The target is the ketosteroid isomerase-related protein from *Blastochloris viridis*.

Target sequence: MDRSDVTQIILEAYDSRWRGDLEAALACFHPEVRISSLGDPEVVPFAGRYNGLDGLKVYLDRLGAWAQPVGPTLQDLIVDGTRAVVRWTMPVRSGRATEPAKLQFIDVVSLDHDLIVAVDQFLDTAAAARLFQDGGEGGGTRAVA

Starting binder, the first baseline: FSERFRQVQAGIAELIRLYKAARPEKKRAAIEARRRVAALRRRKDLTNEQAQQEIDRIIEELRRELAQ

In silico complex, binder last:
Amino acid sequence: MDRSDVTQIILEAYDSRWRGDLEAALACFHPEVRISSLGDPEVVPFAGRYNGLDGLKVYLDRLGAWAQPVGPTLQDLIVDGTRAVVRWTMPVRSGRATEPAKLQFIDVVSLDHDLIVAVDQFLDTAAAARLFQDGGEGGGTRAVA
Amino acid sequence: FSERFRQVQAGIAELIRLYKAARPEKKRAAIEARRRVAALRRRKDLTNEQAQQEIDRIIEELRRELAQ
């Protein structure tokens, strides 16, 4: 696989999930994919580890609970061999309607035979914690007891 | 690329169903079939008709393997 092949797979995977085409997104992943999103799940509701296509669906559902209708945007893509770094931004639901919040993500993506097999995700967990503790409108208020 | 990606997507949707239904000892064969279909995204030497024929062949081969 050359750099162009990897680029196209990554762009399709992220574009399809951001447009809500789950079946197109799943077609880009290895059945034993592993997703790791850094953070404490009691504070960052989508943080943790997710395994397989079912795990990927759970991860996307949890993250999507916080998404705004104005969807995510790609900020940067760096490809090296069968690995990539995807920097992207997601507007998130906030209790303050006049000032939308955004989360910025860095995903380290690994491919195996034309399929994404691992995603290691990093984000500003302090920003995410403040956002979700302040009572965003998504489904992530389960930790508020 | 768009049509080729859609063909591969449709084939992989079927392979996902077969993977979920496969007995544990057959999961490796289903993964290999999926890798082979995914690789067709970059086979610029094939027409889209040839790629579809190859997708269909790989899926039928896996179905026979799963039935054993």
């Amino acid at each position: 696989m050359d750099r162009s092949d990897v680029t196209q797979i990554i762009l399709e995977a992220y574009d399809s999930r951001w447009r809500g085409d789950l079946e197109a997104a799943l077609a880009c992943f290895h059945p034993e994919v592993r997703i790791s999103s850094l953070g404490d799940p009691e504070v960052v509701p989508f943080a943790g580890r997710y395994n397989g296509l079912d795990g990927l669906k759970v991860y996307l559902d949890r993250l999507g609970a916080w998404a705004q209708p104005v969807g995510p945007t790609l900020q940067d893509l760096i490809v090296d061999g069968t690995r990539a770094v995807v920097r992207w931004t997601m507007p998130v639901r906030s209790g303050r309607a006049t000032e939308p919040a955004k989360l910025q993500f860095i995903d380290v993506v690994s491919l195996d035979h034309d399929l994404i097999v691992a995603v290691d995700q990093f984000l500003d967990t302090a920003a995410a914690a403040r956002l979700f503790q302040d009572g965003g409108e998504g489904g992530g208020t389960r930790a508020v007891a | 690329f768009s049509e080729r990606f859609r063909q591969v997507q449709a084939g992989i949707a079927e392979l996902i169903r077969l993977y979920k239904a496969a007995r544990p000892e057959k999961k490796r064969a289903a993964i290999e079939a999926r890798r082979r279909v995914a690789a067709l995204r970059r086979r610029k030497d094939l027409t889209n008709e040839q790629a579809q024929q190859e997708i269909d062949r790989i899926i039928e081969e896996l179905r026979r393997e799963l039935a054993q």

Every structure and every change in binding described here is a computed prediction; none has been measured.

Trial 1 makes the mutation I31L in the binder's second helix. Predicted binding is far weaker, so the baseline stays as it is. In the baseline, I31 lies against the target's H30, P31 and E32, a loop that offers a mostly flat, greasy patch. With leucine, the model no longer places the binder confidently, so no new contacts can be read. Leucine is as hydrophobic as isoleucine and the same size, so the loss probably reflects the shape of the side chain, not its polarity.

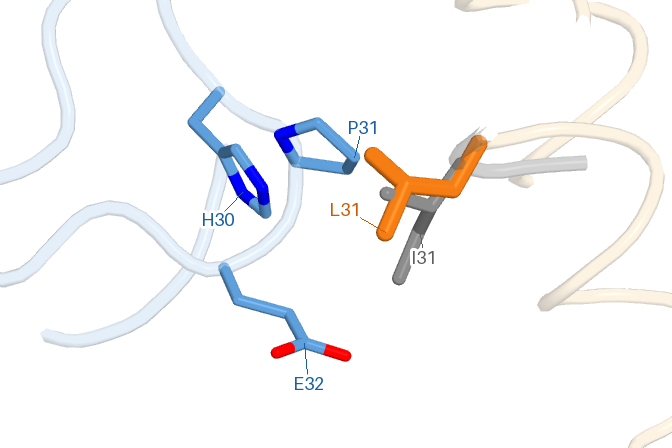
I31L, with the old side chain in gray, the new one in orange and the target's H30, P31 and E32 in blue. The close-ups each come from a single predicted structure, whose polar contacts are dashed; the text counts only contacts that most of the models share.

Trial 2 makes the mutation Q7L, in the binder's first helix. The calculation favors it: predicted binding is stronger, and L7 is carried forward into the baseline. Neither the glutamine nor the leucine has a lasting contact with the target, so the interface contacts do not explain the gain. The change swaps a polar side chain for a greasy one, and any benefit may arise within the binder itself, though the contacts cannot confirm that.

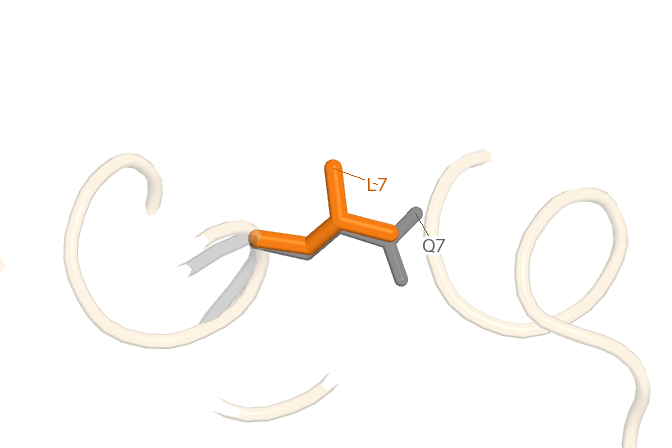
Q7L in the binder's first helix, where no target residue is close enough to be drawn.

Trial 3 combines R35Q + A38D, both in the second helix. The pair is expected to reduce affinity severely, and the baseline is kept. Before the change, R35 forms a salt bridge with the target's D112 and rests on H113, while the small A38 sits against L115. Afterward the binder has no reliable placement. Glutamine gives up the positive charge that pairs with D112, and aspartate puts a negative charge beside a hydrophobic leucine, so either could plausibly do harm. The trial cannot say how much each contributes.

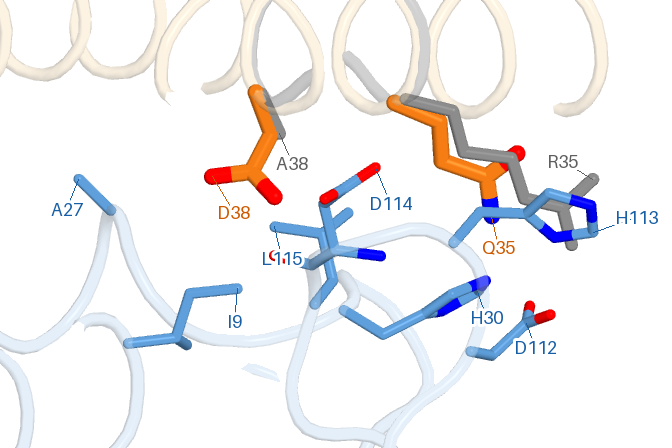
R35Q + A38D laid onto the earlier design's pose, near the target's D112, H113, D114 and L115.

Trial 4 makes the mutation K20N, toward the end of the first helix. Binding is predicted to be much weaker, and the mutation is dropped. K20 sits near the target's K57, and two positive charges side by side should repel. Asparagine removes that repulsion and has no steady contact of its own, yet the prediction falls sharply. The visible contacts therefore do not explain the result, and relieving an apparent charge clash is no guarantee of a gain.

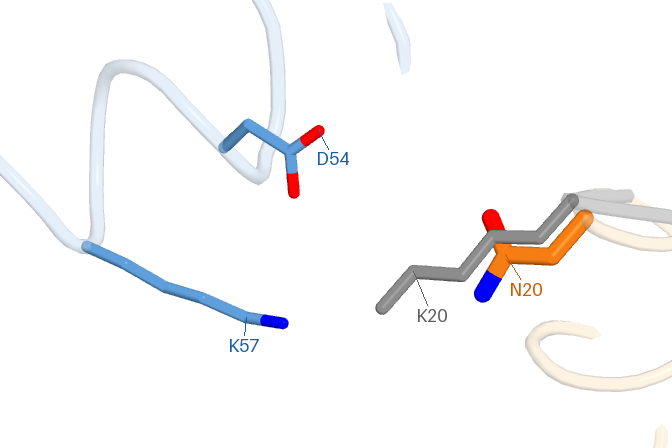
K20N, shown with the target's D54 and K57.

Trial 5 combines A38Y + R41A, two positions on the same face of the second helix. The calculation strongly disfavors the pair, and the baseline is unchanged. A38 touches the target's L115, and the side chain of R41 hydrogen-bonds to the backbone of A27. In the variant the confident placement is gone. Tyrosine is far bulkier than alanine, and alanine cannot make arginine's hydrogen bond, so there are two reasonable suspects and no way to separate them here.

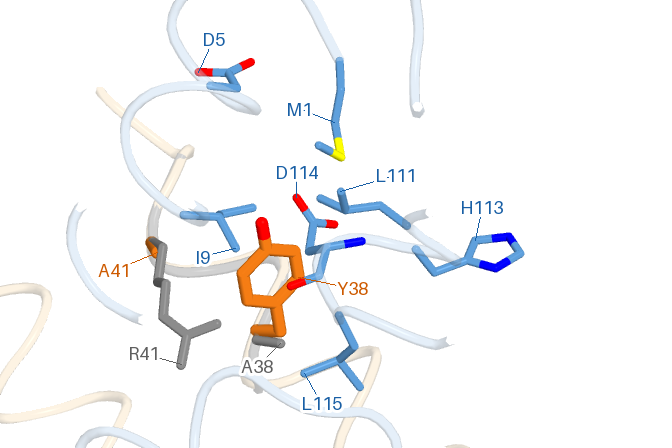
A38Y + R41A laid onto the earlier design's pose, near the target's M1, D5, I9, D114 and L115.

Trial 6 combines F5Y + I12L, both in the first helix. Predicted binding is weaker, and neither mutation is kept. F5 packs against the target's Q8 and E12; Y5 keeps only E12. I12 rests on A27, and L12 does the same. Elsewhere, the binder's Y19 gains a hydrogen bond to E32, while F1 loses its contact with D15. The tyrosine's added hydroxyl may suit this packing site poorly, but the two mutations are not tested apart.

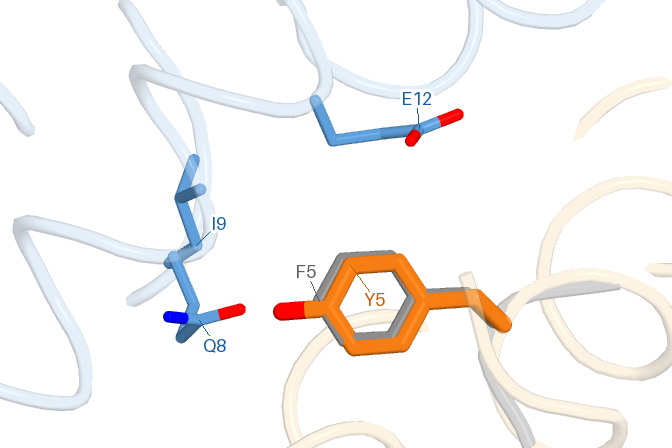
F5Y, shown with the target's Q8, I9 and E12.

Trial 7 returns to position 35 with the mutation R35K. It is expected to reduce affinity, so arginine remains in the baseline. The lysine preserves both the salt bridge with the target's D112 and the packing on H113. Two contacts even appear elsewhere, from the binder's Q9 to E12 and from I16 to L26. Keeping the positive charge is evidently not enough in the model, and the listed contacts do not show what is lost.

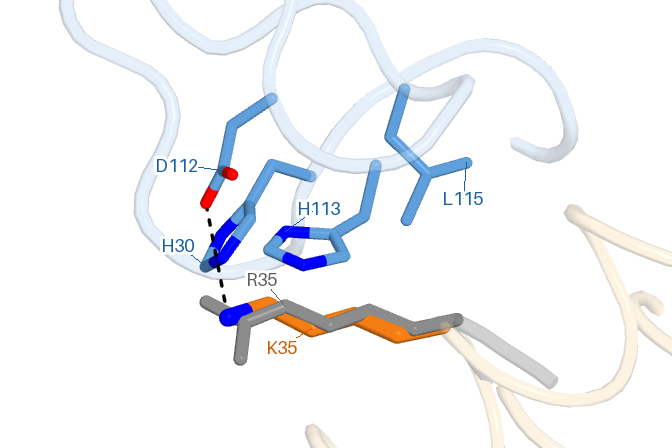
R35K, shown with the target's H30, D112, H113 and L115.

Trial 8 combines I12L + R35K. Binding is again predicted to be weaker, and the baseline holds. L12 still packs on the target's A27, and K35 still reaches D112 and H113. Around them the first helix shifts its contacts: F1 trades D15 for Q8, I16 gains L26, and Q9 gives up its packing on A24 and A27 for a hydrogen bond to the backbone of A24. R35K is already unfavorable alone, so this trial does not reveal what I12L adds.

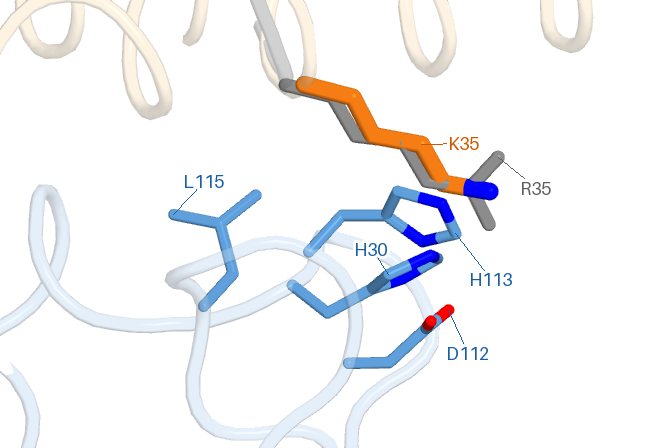
R35K from the paired variant, shown with the target's H30, D112, H113 and L115.

Trial 9 makes the mutation Y19F, which removes a single hydroxyl group from the first helix. The calculation disfavors it, and tyrosine stays. Both aromatic rings pack on the target's P31, so the greasy part of the contact survives. What disappears is the ring's polar end, and the likeliest inference is that this hydroxyl is useful near the polar edge of the site, although the baseline shows no steady hydrogen bond from it.

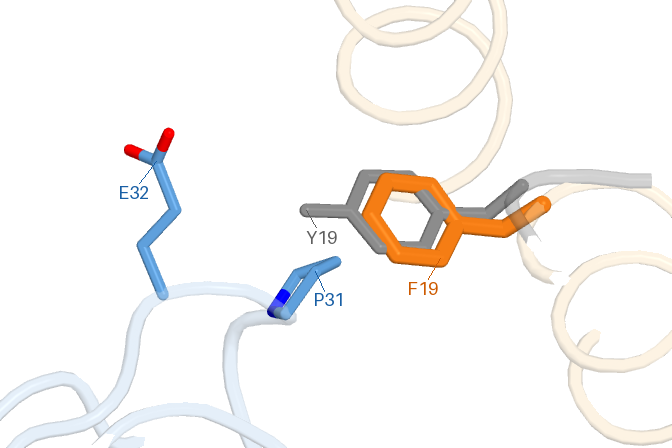
Y19F, shown with the target's P31 and E32.

Trial 10 tests position 20 again, this time with K20R. Predicted binding is much weaker, and K20 remains. Arginine keeps the positive charge, stays close to the target's K57, and gains a salt bridge with D54. On paper that looks like an added attraction, but the overall prediction goes the other way. The contacts offer no explanation, just as they offer none for K20N.

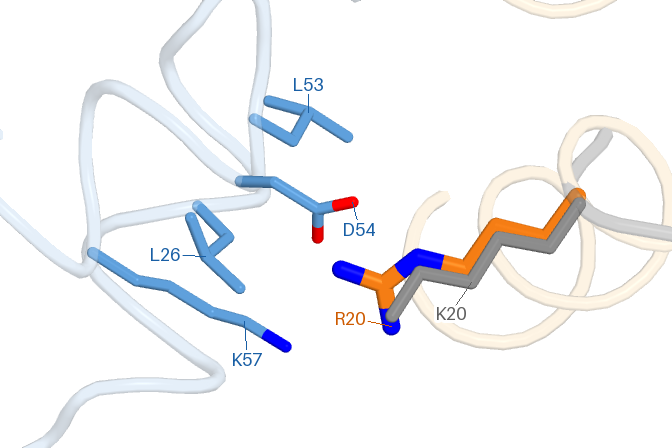
K20R, shown with the target's L26, L53, D54 and K57.

Trial 11 combines F1Y + I31K, one mutation at the binder's first residue and one in the second helix. Together they are expected to reduce affinity greatly, and the baseline is retained. F1 packs on the target's L11, E12, D15 and R19; I31 packs on H30, P31 and E32. The variant has no dependable placement. A charged lysine is a poor replacement for isoleucine against a proline, which may account for much of the loss, but the effect of F1Y remains unseparated.

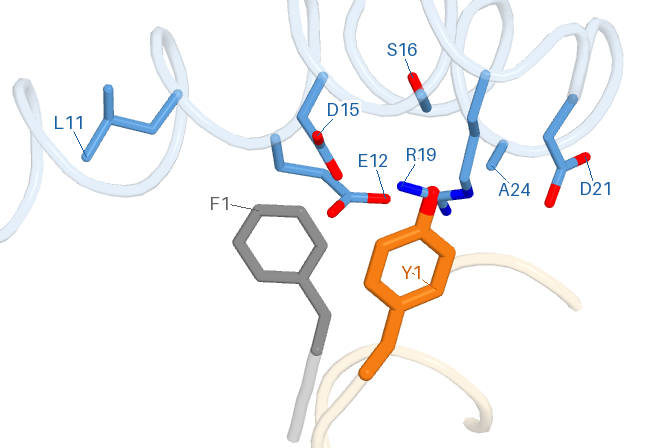
F1Y laid onto the earlier design's pose, near the target's L11, E12, D15 and R19.

Trial 12 makes the mutation Q9W in the first helix. It is strongly disfavored by the calculation, and glutamine stays in place. Q9 packs on the target's E23, A24 and A27. The tryptophan instead touches E12 and A24, losing E23 and A27. A large ring probably fits badly against a surface lined with small alanines, where the slimmer glutamine can lie close.

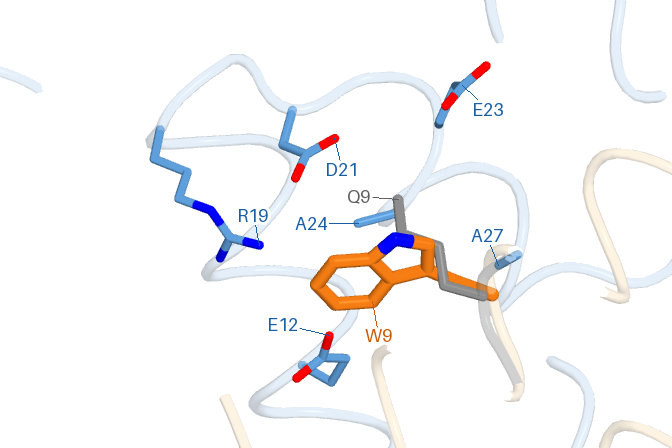
Q9W, shown with the target's E12, E23, A24 and A27.

Trial 13 makes the mutation F1H at the start of the chain. Predicted binding is essentially unchanged, so the baseline is not replaced. Phenylalanine spreads over the target's L11, E12, D15 and R19, whereas histidine packs only on E12 and adds a hydrogen bond to R19. The polar contact may offset the lost hydrophobic one, which suggests that this end of the binder tolerates some change.

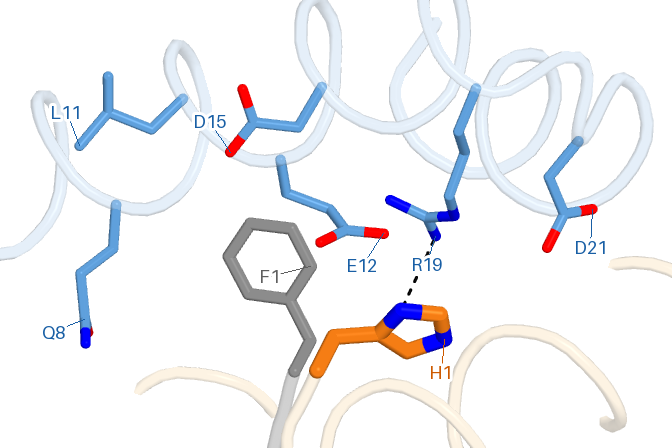
F1H, shown with the target's L11, E12, D15 and R19.

Trial 14 makes the mutation R35E, reversing the charge at position 35. Affinity is predicted to improve, and E35 joins L7 in the baseline. The salt bridge with the target's D112 is gone; in its place, E35 hydrogen-bonds to H30 and packs on H30 and H113. Other contacts move too: R17 gains a salt bridge with E23, F5 reaches I9, and I16 exchanges L53 for L26, while F1 loses D15 and Q9 loses A24. A negative side chain between two histidines is a plausible reason for the gain.

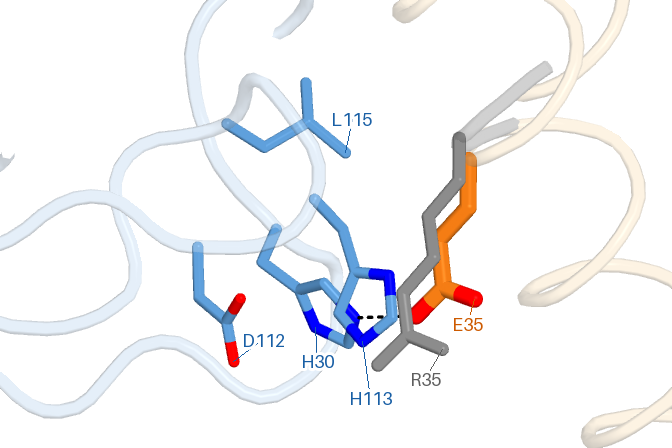
R35E, shown with the target's H30, D112, H113 and L115.

Trial 15 makes the mutation K44P, in the loop after the second helix. Binding is predicted to be far weaker, and lysine is kept. K44 forms a salt bridge with the target's D5. Proline has no charge to offer and also stiffens the backbone, and the model loses its confident placement of the binder. The lost attraction to an acidic patch is one likely cause, and the altered loop may be another.

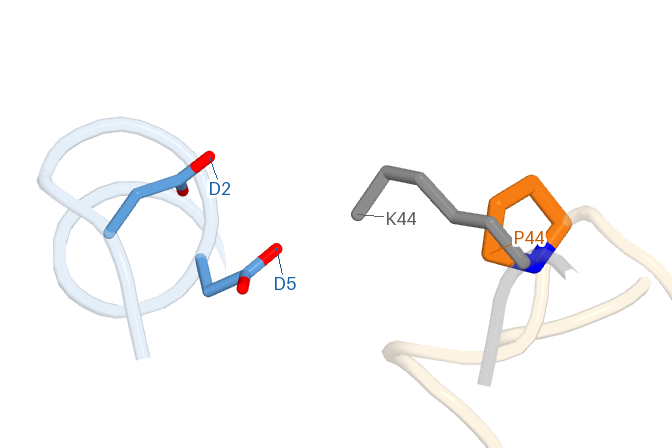
K44P, shown with the target's D2 and D5.

Trial 16 makes the mutation A38R, with no other change. The calculation disfavors it heavily, and alanine remains. A38 packs on the target's D114 and L115. Arginine could in principle pair with D114, but the variant has no trustworthy placement. Its bulk is the simplest explanation: the helix seems to sit too close to the target here for a long side chain.

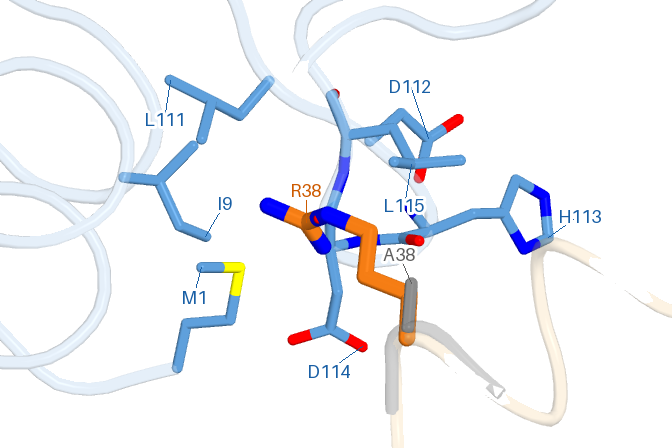
A38R laid onto the earlier design's pose, near the target's H113, D114 and L115.

Trial 17 combines F1M + I16T, both toward the first-helix side of the binder. Predicted binding is stronger, and both mutations enter the baseline. M1 keeps the packing on the target's E12 but not on Q8. T16 gives up I16's packing on L26 and makes only a marginal contact with L53, and R41 loses its hydrogen bond to the backbone of A27. The contacts shrink while the prediction improves, so they do not explain the gain, and neither mutation can claim it alone.

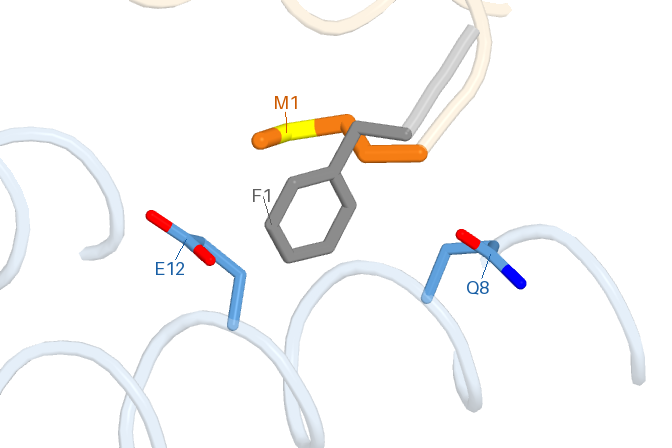
F1M, shown with the target's Q8 and E12.

The best design overall is the one from trial 17, which carries F1M + Q7L + I16T + R35E and is predicted to bind far more strongly than the starting binder.

Final binder: MSERFRLVQAGIAELTRLYKAARPEKKRAAIEARERVAALRRRKDLTNEQAQQEIDRIIEELRRELAQ

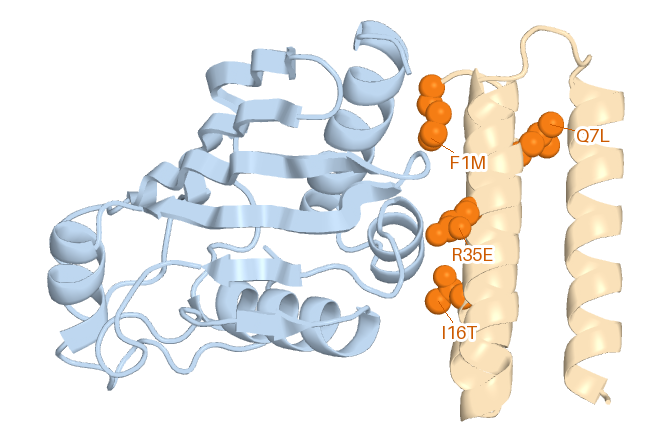
The whole final complex, with the target in pale blue, the binder in pale orange and the side chains that differ from the start as orange spheres.

The predictions favor a binder whose second helix carries much of the interface. Position 31 wants isoleucine against the target's H30 to E32 loop: leucine alone fails, and lysine fails in a pair. Position 38 wants a small alanine beside D114 and L115; arginine alone fails, as do aspartate and tyrosine in pairs. Position 35 favors glutamate near H30 and H113 over arginine or lysine. Nearby, R34 hydrogen-bonds to the backbone of L26 and F29, and R42 forms a salt bridge with D114; both look valuable but are untested. R41 is changed only alongside A38Y, so its importance remains uncertain. K44 suits the acidic D2 and D5, and proline there is best avoided.

On the first helix, Y19 should keep its hydroxyl, and Q9 should not become a bulky tryptophan. F5 and I12 pack on the target, but their mutations are never isolated. K20 is best left alone, though the contacts do not say why. Position 1 looks more forgiving, and leucine at position 7 is favored without touching the target. The broader lesson is to match size and charge locally, and to remember that an added contact does not guarantee stronger predicted binding.